Side-chain preferences of a minibinder against a cyanobacterial HEAT repeat protein

The starting design was a helical minibinder of 64 residues, modelled lying across the helices of a HEAT repeat domain-containing protein from Cyanobacteriota. Every structure and outcome described here was computed, and none was measured.

Target sequence: MSFLHLDEYLNKEFSPDNWSDSAVIYALELVQKLTPADWDELKSCWRERPQEWQYRCAEIISDGDSQQAIPLLLEMLETPDDELTLTAADSLRSIEAAKQNLYLNPDVLKRLQVLSQSSSIAQIIVNELLKKLPVRL

Starting design: MDLAYFARRIIKRELRSEPAKKALGPAGVAAVRRQVEANRDDPEGLEAVFIRLLESFEEAERRE

In silico complex, binder last:
Amino acid sequence: MSFLHLDEYLNKEFSPDNWSDSAVIYALELVQKLTPADWDELKSCWRERPQEWQYRCAEIISDGDSQQAIPLLLEMLETPDDELTLTAADSLRSIEAAKQNLYLNPDVLKRLQVLSQSSSIAQIIVNELLKKLPVRL
Amino acid sequence: MDLAYFARRIIKRELRSEPAKKALGPAGVAAVRRQVEANRDDPEGLEAVFIRLLESFEEAERRE
């Protein structure tokens, strides 16, 4: 039930600033209501969704159950879509629980380093994420 | 990627966070939102806004 509502909401047409200014708030409420079964559905389907749906998803799941969100965000770091990777990196940075046991494999770390050179905003996001994590290589 | 849009989204997400609310209060959050609008199509200006936002978190932590 909650997964279906979230899935439909993330597919809605929003202007870019309308999403970030207001529409995102209801999505954050829906994330709080996801059951373990809803998280399973989300994890099984997200790669098949449109790019904007994926960016919205990566942005909001940081407010959900961190045990569910962290593995999903780690999968998103491995995608070739730079915007999704950066959104997921920023979400991981914001999750307090991620600091303690987060493992970033060497290939992901290498990709993040390369991506950090693509823009100043990317550099800030990547540097802030790496600053908050223990070294695990 | 539309860097200005991406930057506006990231900054606004950060402004909803507990560190931002603690460091800035309602008036501070509103001031940063005005800075985002003043720089809405300027990725370099938005970078400066984001850097200053993160610096204010560090300053707030040092005061505690």

The binder's first helix supplied most of the interface. Its R8, R9, K12, R13 and R16 faced an acidic surface that included target D17, D21, E59, E83 and D90. Alongside, binder F6, A7 and I10 joined the fourth helix in covering a hydrophobic patch formed by target I121, I124 and I125. Each variant was made from the running best, initially this design, and compared with it.

R16N+L54V altered an arginine that reached target E59, V24 and the backbone of S20, and a leucine resting on target E128. For this variant, predicted binding deteriorated. V54 kept its contact, but N16 only grazed target S20 and V24. The lost salt bridge and hydrogen bond were a plausible cause, although the two changes were not separated.

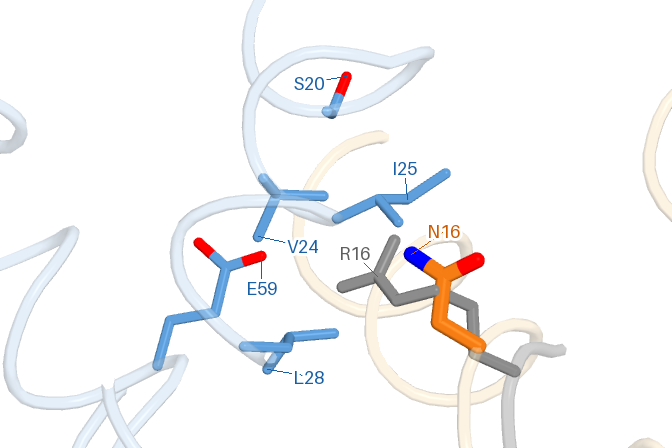
R16N near target S20, V24 and E59, with the old side chain gray, the new one orange and target residues blue. The close-ups each come from a single predicted structure, whose polar contacts are dashed; some don't hold up in repeat predictions, and the text doesn't count them.

In I10V+R13K, the isoleucine had touched target D90 and I125. The arginine had contacted target E59, S62 and S94 and paired with D90, close to the positive R93. This variant was predicted to engage the target more strongly, and it became the running best. V10 retained only target I125, while K13 retained E59, S62 and S94. Relief of repulsion from target R93 may have outweighed the lost salt bridge.

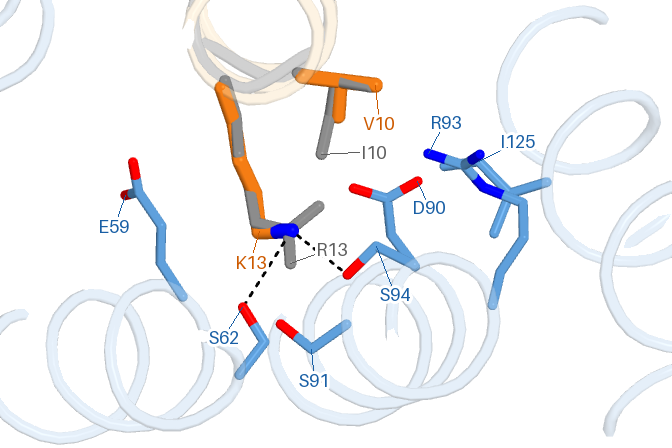
I10V+R13K with target E59, S62, D90, R93, S94 and I125.

V10I+G25P restored isoleucine beside target I125 and replaced a loop glycine that had no stable contact. Modelled recognition of the target was about the same, and the running best stood. I10 regained target D90, and K13 lost its hydrogen bonds to target S62 and S94. This hinted that the preceding gain owed more to R13K than to I10V.

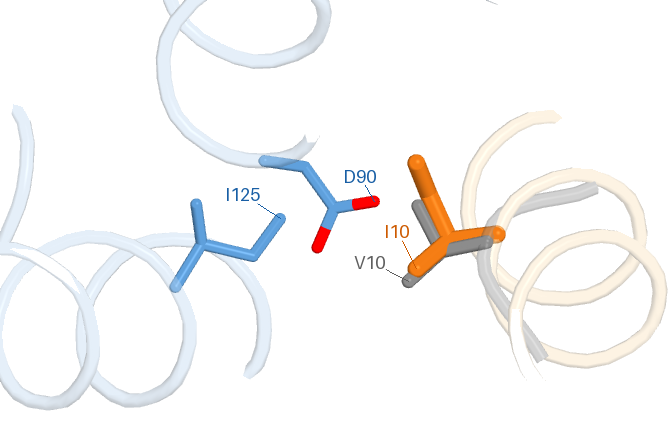
V10I with target D90 and I125.

R9F+E47Q replaced an arginine paired with target E59 and a glutamate hydrogen-bonded to target S120. Once these changes were introduced, the design became a weaker predicted binder. F9 lay against target E59 and T87, Q47 kept its hydrogen bond and added target I124, and K13 lost its bonds to the two serines. Trading a positive charge for a nonpolar ring on an acidic surface was the likelier cost.

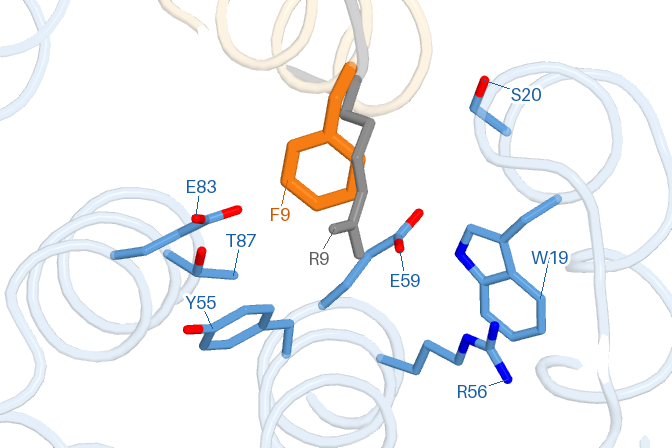
R9F with target Y55, E59, E83 and T87.

In Y5K+E47L, the tyrosine had rested on target P16 and hydrogen-bonded to E52, and the glutamate had bonded to target S120. Predicted binding persisted essentially unchanged, and neither change was kept. K5 still touched target P16, and L47 spread over S120, I121 and I124. Added hydrophobic contact may have balanced the lost hydrogen bonds.

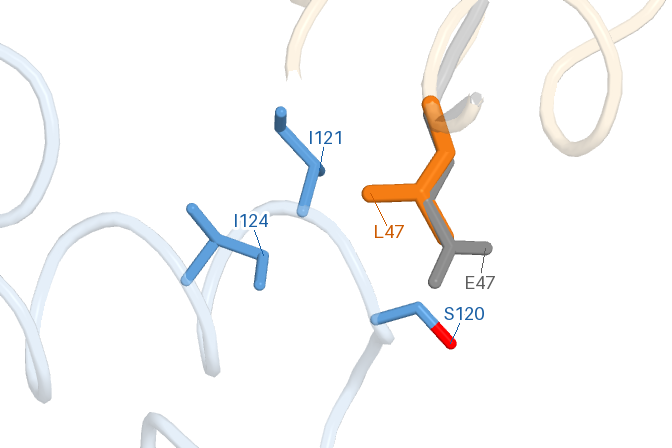
E47L with target S120, I121 and I124.

E14M+P26K replaced a glutamate paired with target R93 and a proline with no lasting contact. The variant was computed to engage the target about as strongly as the running best, which was retained. M14 lay along target R93, suggesting that packing could substitute for this salt bridge.

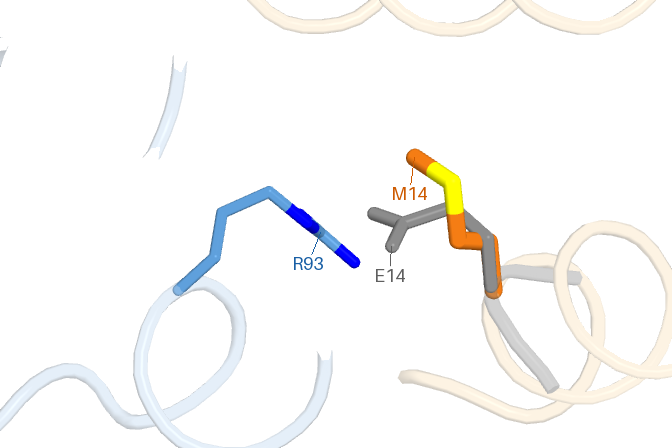
E14M with target R93.

R16W+R40Y put aromatic rings in place of arginines that formed salt bridges with target E59 and D17, respectively. Predicted recognition was poorer. W16 kept the bond to the target S20 backbone and touched V24 and I25, while Y40 hydrogen-bonded to target D17. These contacts apparently did not compensate for the lost charge pairing.

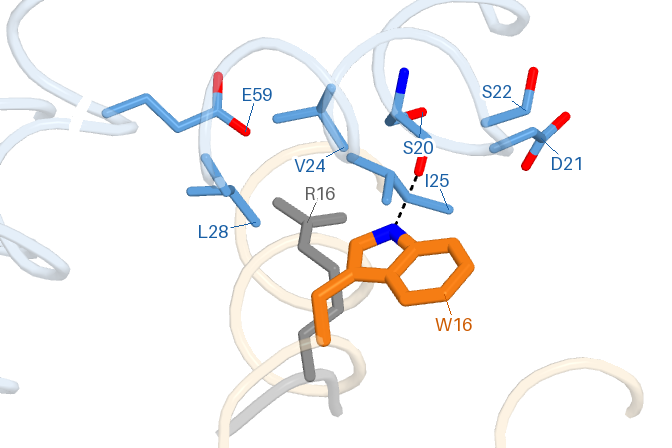
R16W with target S20, V24, I25 and E59.

In M1Y+F50L, the methionine had touched target D82 and E83, and the phenylalanine target I124. With these changes, the design became a weaker binder in the model. Y1 kept only target E83, and L50 still met I124. Leucine may have covered the hydrophobic patch less fully, but the contacts did not settle the cause.

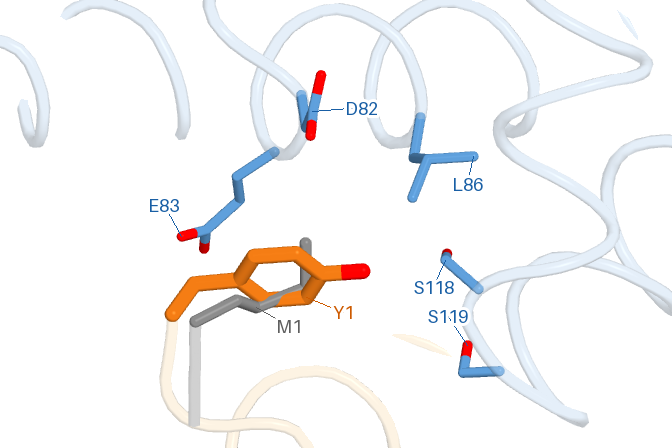
M1Y with target D82, E83 and L86.

E47A+I51R replaced the glutamate bonded to target S120 and an isoleucine lying on target I124. Predicted binding improved, and both changes were carried forward. A47 sat against target S120 and I121, R51 maintained the contact with I124, and binder E44 took over the hydrogen bond to S120. Removing a carboxylate from the edge of the hydrophobic patch may have helped, as may a more positive charge against an acidic target, but neither change was tested alone.

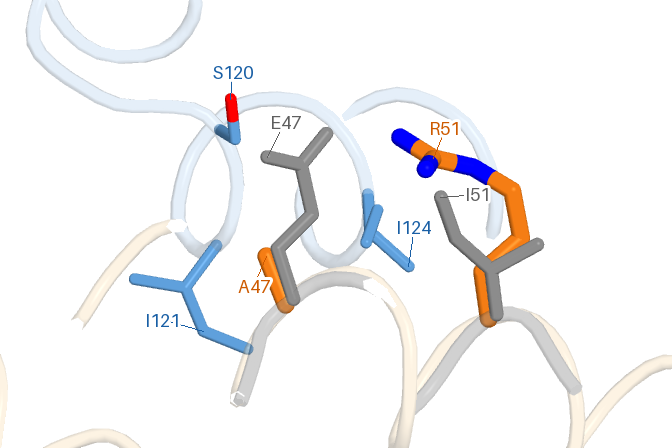
E47A+I51R with target S120, I121 and I124.

R33L+F50W altered an arginine paired with target D21 and the phenylalanine now covering target I121 and I124. The variant was expected to engage the target about as strongly as the running best and was not adopted. L33 made no stable contact, whereas W50 also reached target I125. The larger ring may have offset the missing salt bridge, or both effects may have been small.

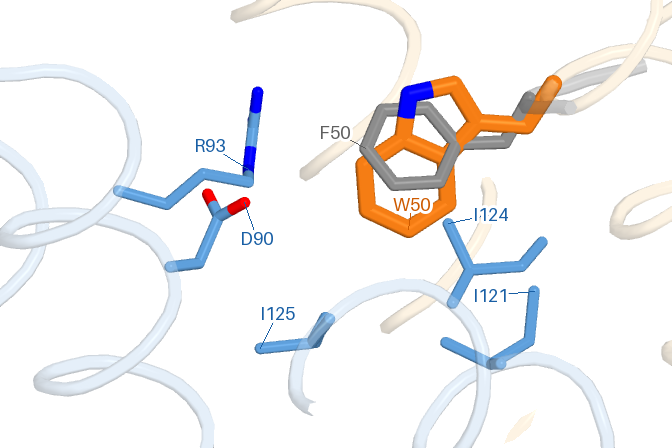
F50W with target I121, I124 and I125.

R40Y+R51L replaced the arginine paired with target D17 and the one resting on target I124. Modelled recognition was intact, and the running best stood. Y40 hydrogen-bonded to target D17 and lay against it, and L51 kept I124. Neither charge seemed essential, which pointed toward R16W as the liability in R16W+R40Y and toward E47A as the benefit in E47A+I51R.

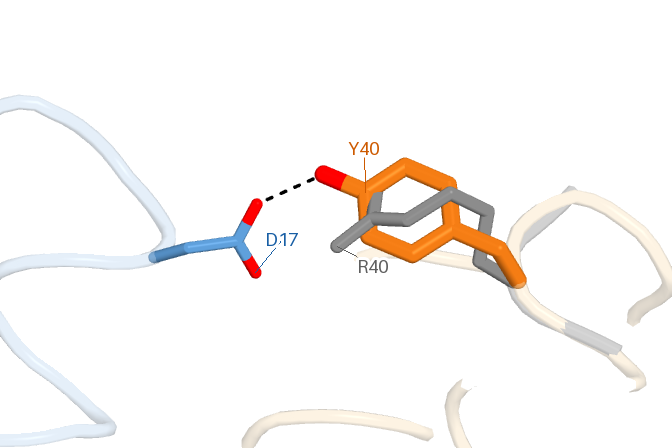
R40Y with target D17.

Y5V+R52G shortened the tyrosine on target P16 and removed an arginine that had no steady partner on the target. The design became neither a tighter nor a weaker predicted binder, and the variant was set aside. V5 still touched target P16, so the ring appeared dispensable. Binder R9 gained contact with target R56 and lost a salt bridge to E83.

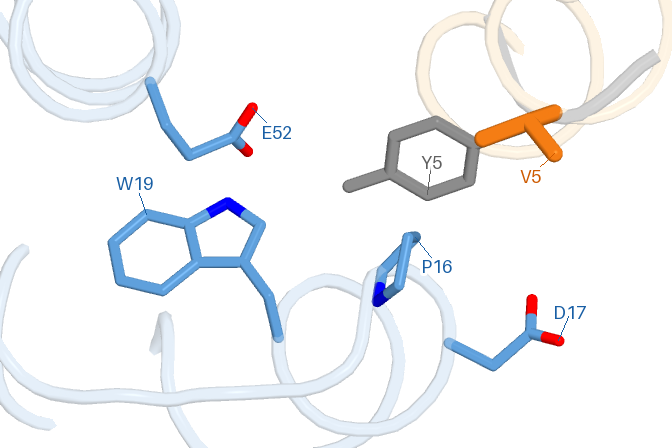
Y5V with target P16, D17, W19 and E52.

Y5V+F57I combined the same change beside target P16 with replacement of a fourth-helix phenylalanine that lacked stable target contact. Predicted binding improved, and this became the running best. V5 and R9 behaved as before, I57 formed no lasting contact, and V10 recovered a contact with target I125 that had lapsed with E47A+I51R. Binder E58 also no longer lay near the like-charged target E128. An adjustment of the fourth helix might have eased that repulsion, but direct contacts at the changed positions did not explain the gain.

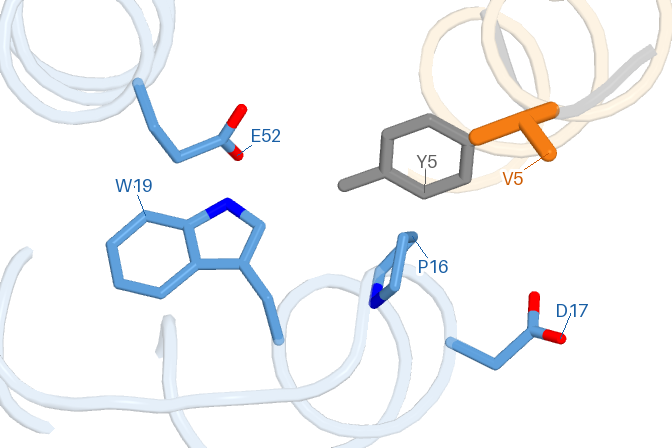
Y5V among target P16, D17, W19 and E52.

In F6I+E14K, the phenylalanine had nestled among target E83, L86, I121 and I125, and the glutamate had paired with target R93. The variant was predicted to engage the target less strongly than the running best. I6 reached only target E83, and K14 placed a positive charge beside R93. Lost hydrophobic packing, new repulsion or both could have been responsible.

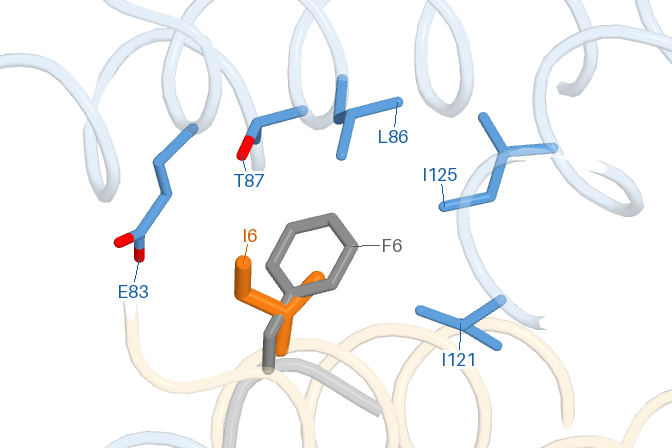
F6I with target E83, L86, I121 and I125.

K13S+A47M replaced the lysine contacting target E59, S62 and S94 and the alanine against target S120 and I121. Computed recognition was poorer. S13 scarcely reached target E59, and M47 touched S120 and I124. Serine probably lacked the length and charge suited to this site, although the bulkier methionine may have contributed.

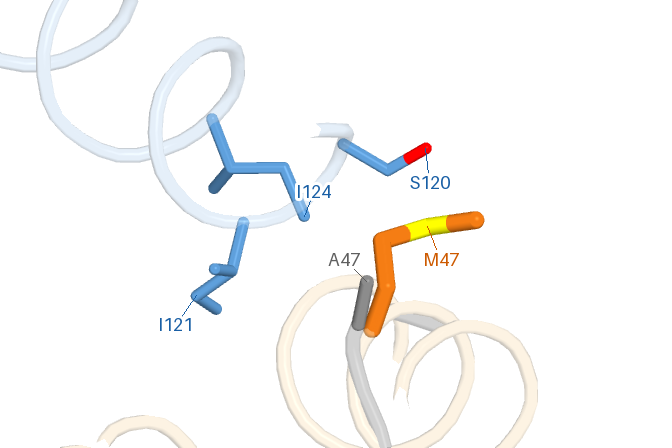
A47M with target S120, I121 and I124.

V5G+F6Y removed the side chain on target P16 and added a hydroxyl to the ring among target E83, L86, I121 and I125. The design became neither tighter nor weaker in predicted binding, and the running best stood. G5 lost its contact, while Y6 gave up target I121 but hydrogen-bonded to T87 and the backbone of L86 and T87. The new bonds may have compensated for reduced packing.

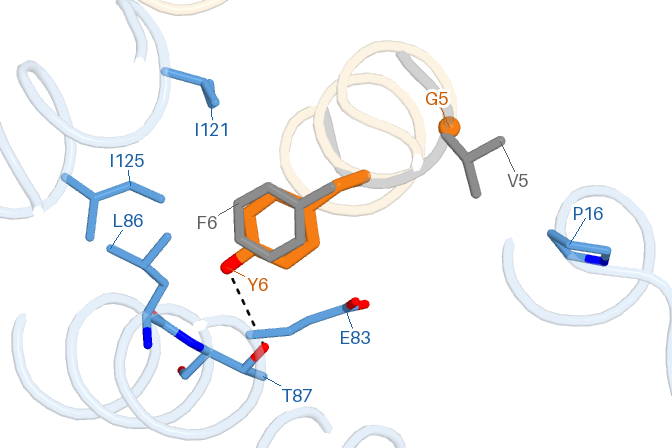
V5G+F6Y with target P16, L86, T87, I121 and I125.

The best design overall carried Y5V+I10V+R13K+E47A+I51R+F57I. It ranked far above the starting design in predicted binding, and its interface was modelled with confidence.

Final design: MDLAVFARRVIKKELRSEPAKKALGPAGVAAVRRQVEANRDDPEGLAAVFRRLLESIEEAERRE

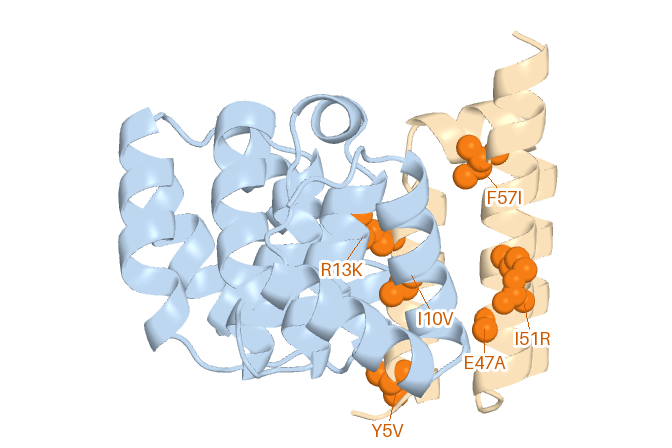
The final complex, with the target pale blue, the binder pale orange and side chains that differ from the start as orange spheres.

Taken together, the predictions favored long, positive side chains at binder positions 9, 13 and 16, around target E59, with lysine apparently preferable to arginine at 13. Binder R8 and K12 extended this charge pairing toward target D17 and D21 but were never varied. At the hydrophobic patch of target I121, I124 and I125, the predictions favored aromatic rings at binder positions 6 and 50 and probably a small alanine at 47. Valine at 5 and isoleucine at 57 were favored as a pair, while positions 5, 10, 33, 40 and 51 tolerated alternatives, and position 14 accepted glutamate or methionine. The changes to avoid, each inferred from paired substitutions, were neutral residues at 9, 13 or 16, smaller aliphatic residues at 6 or 50, and a positive charge at 14 facing target R93.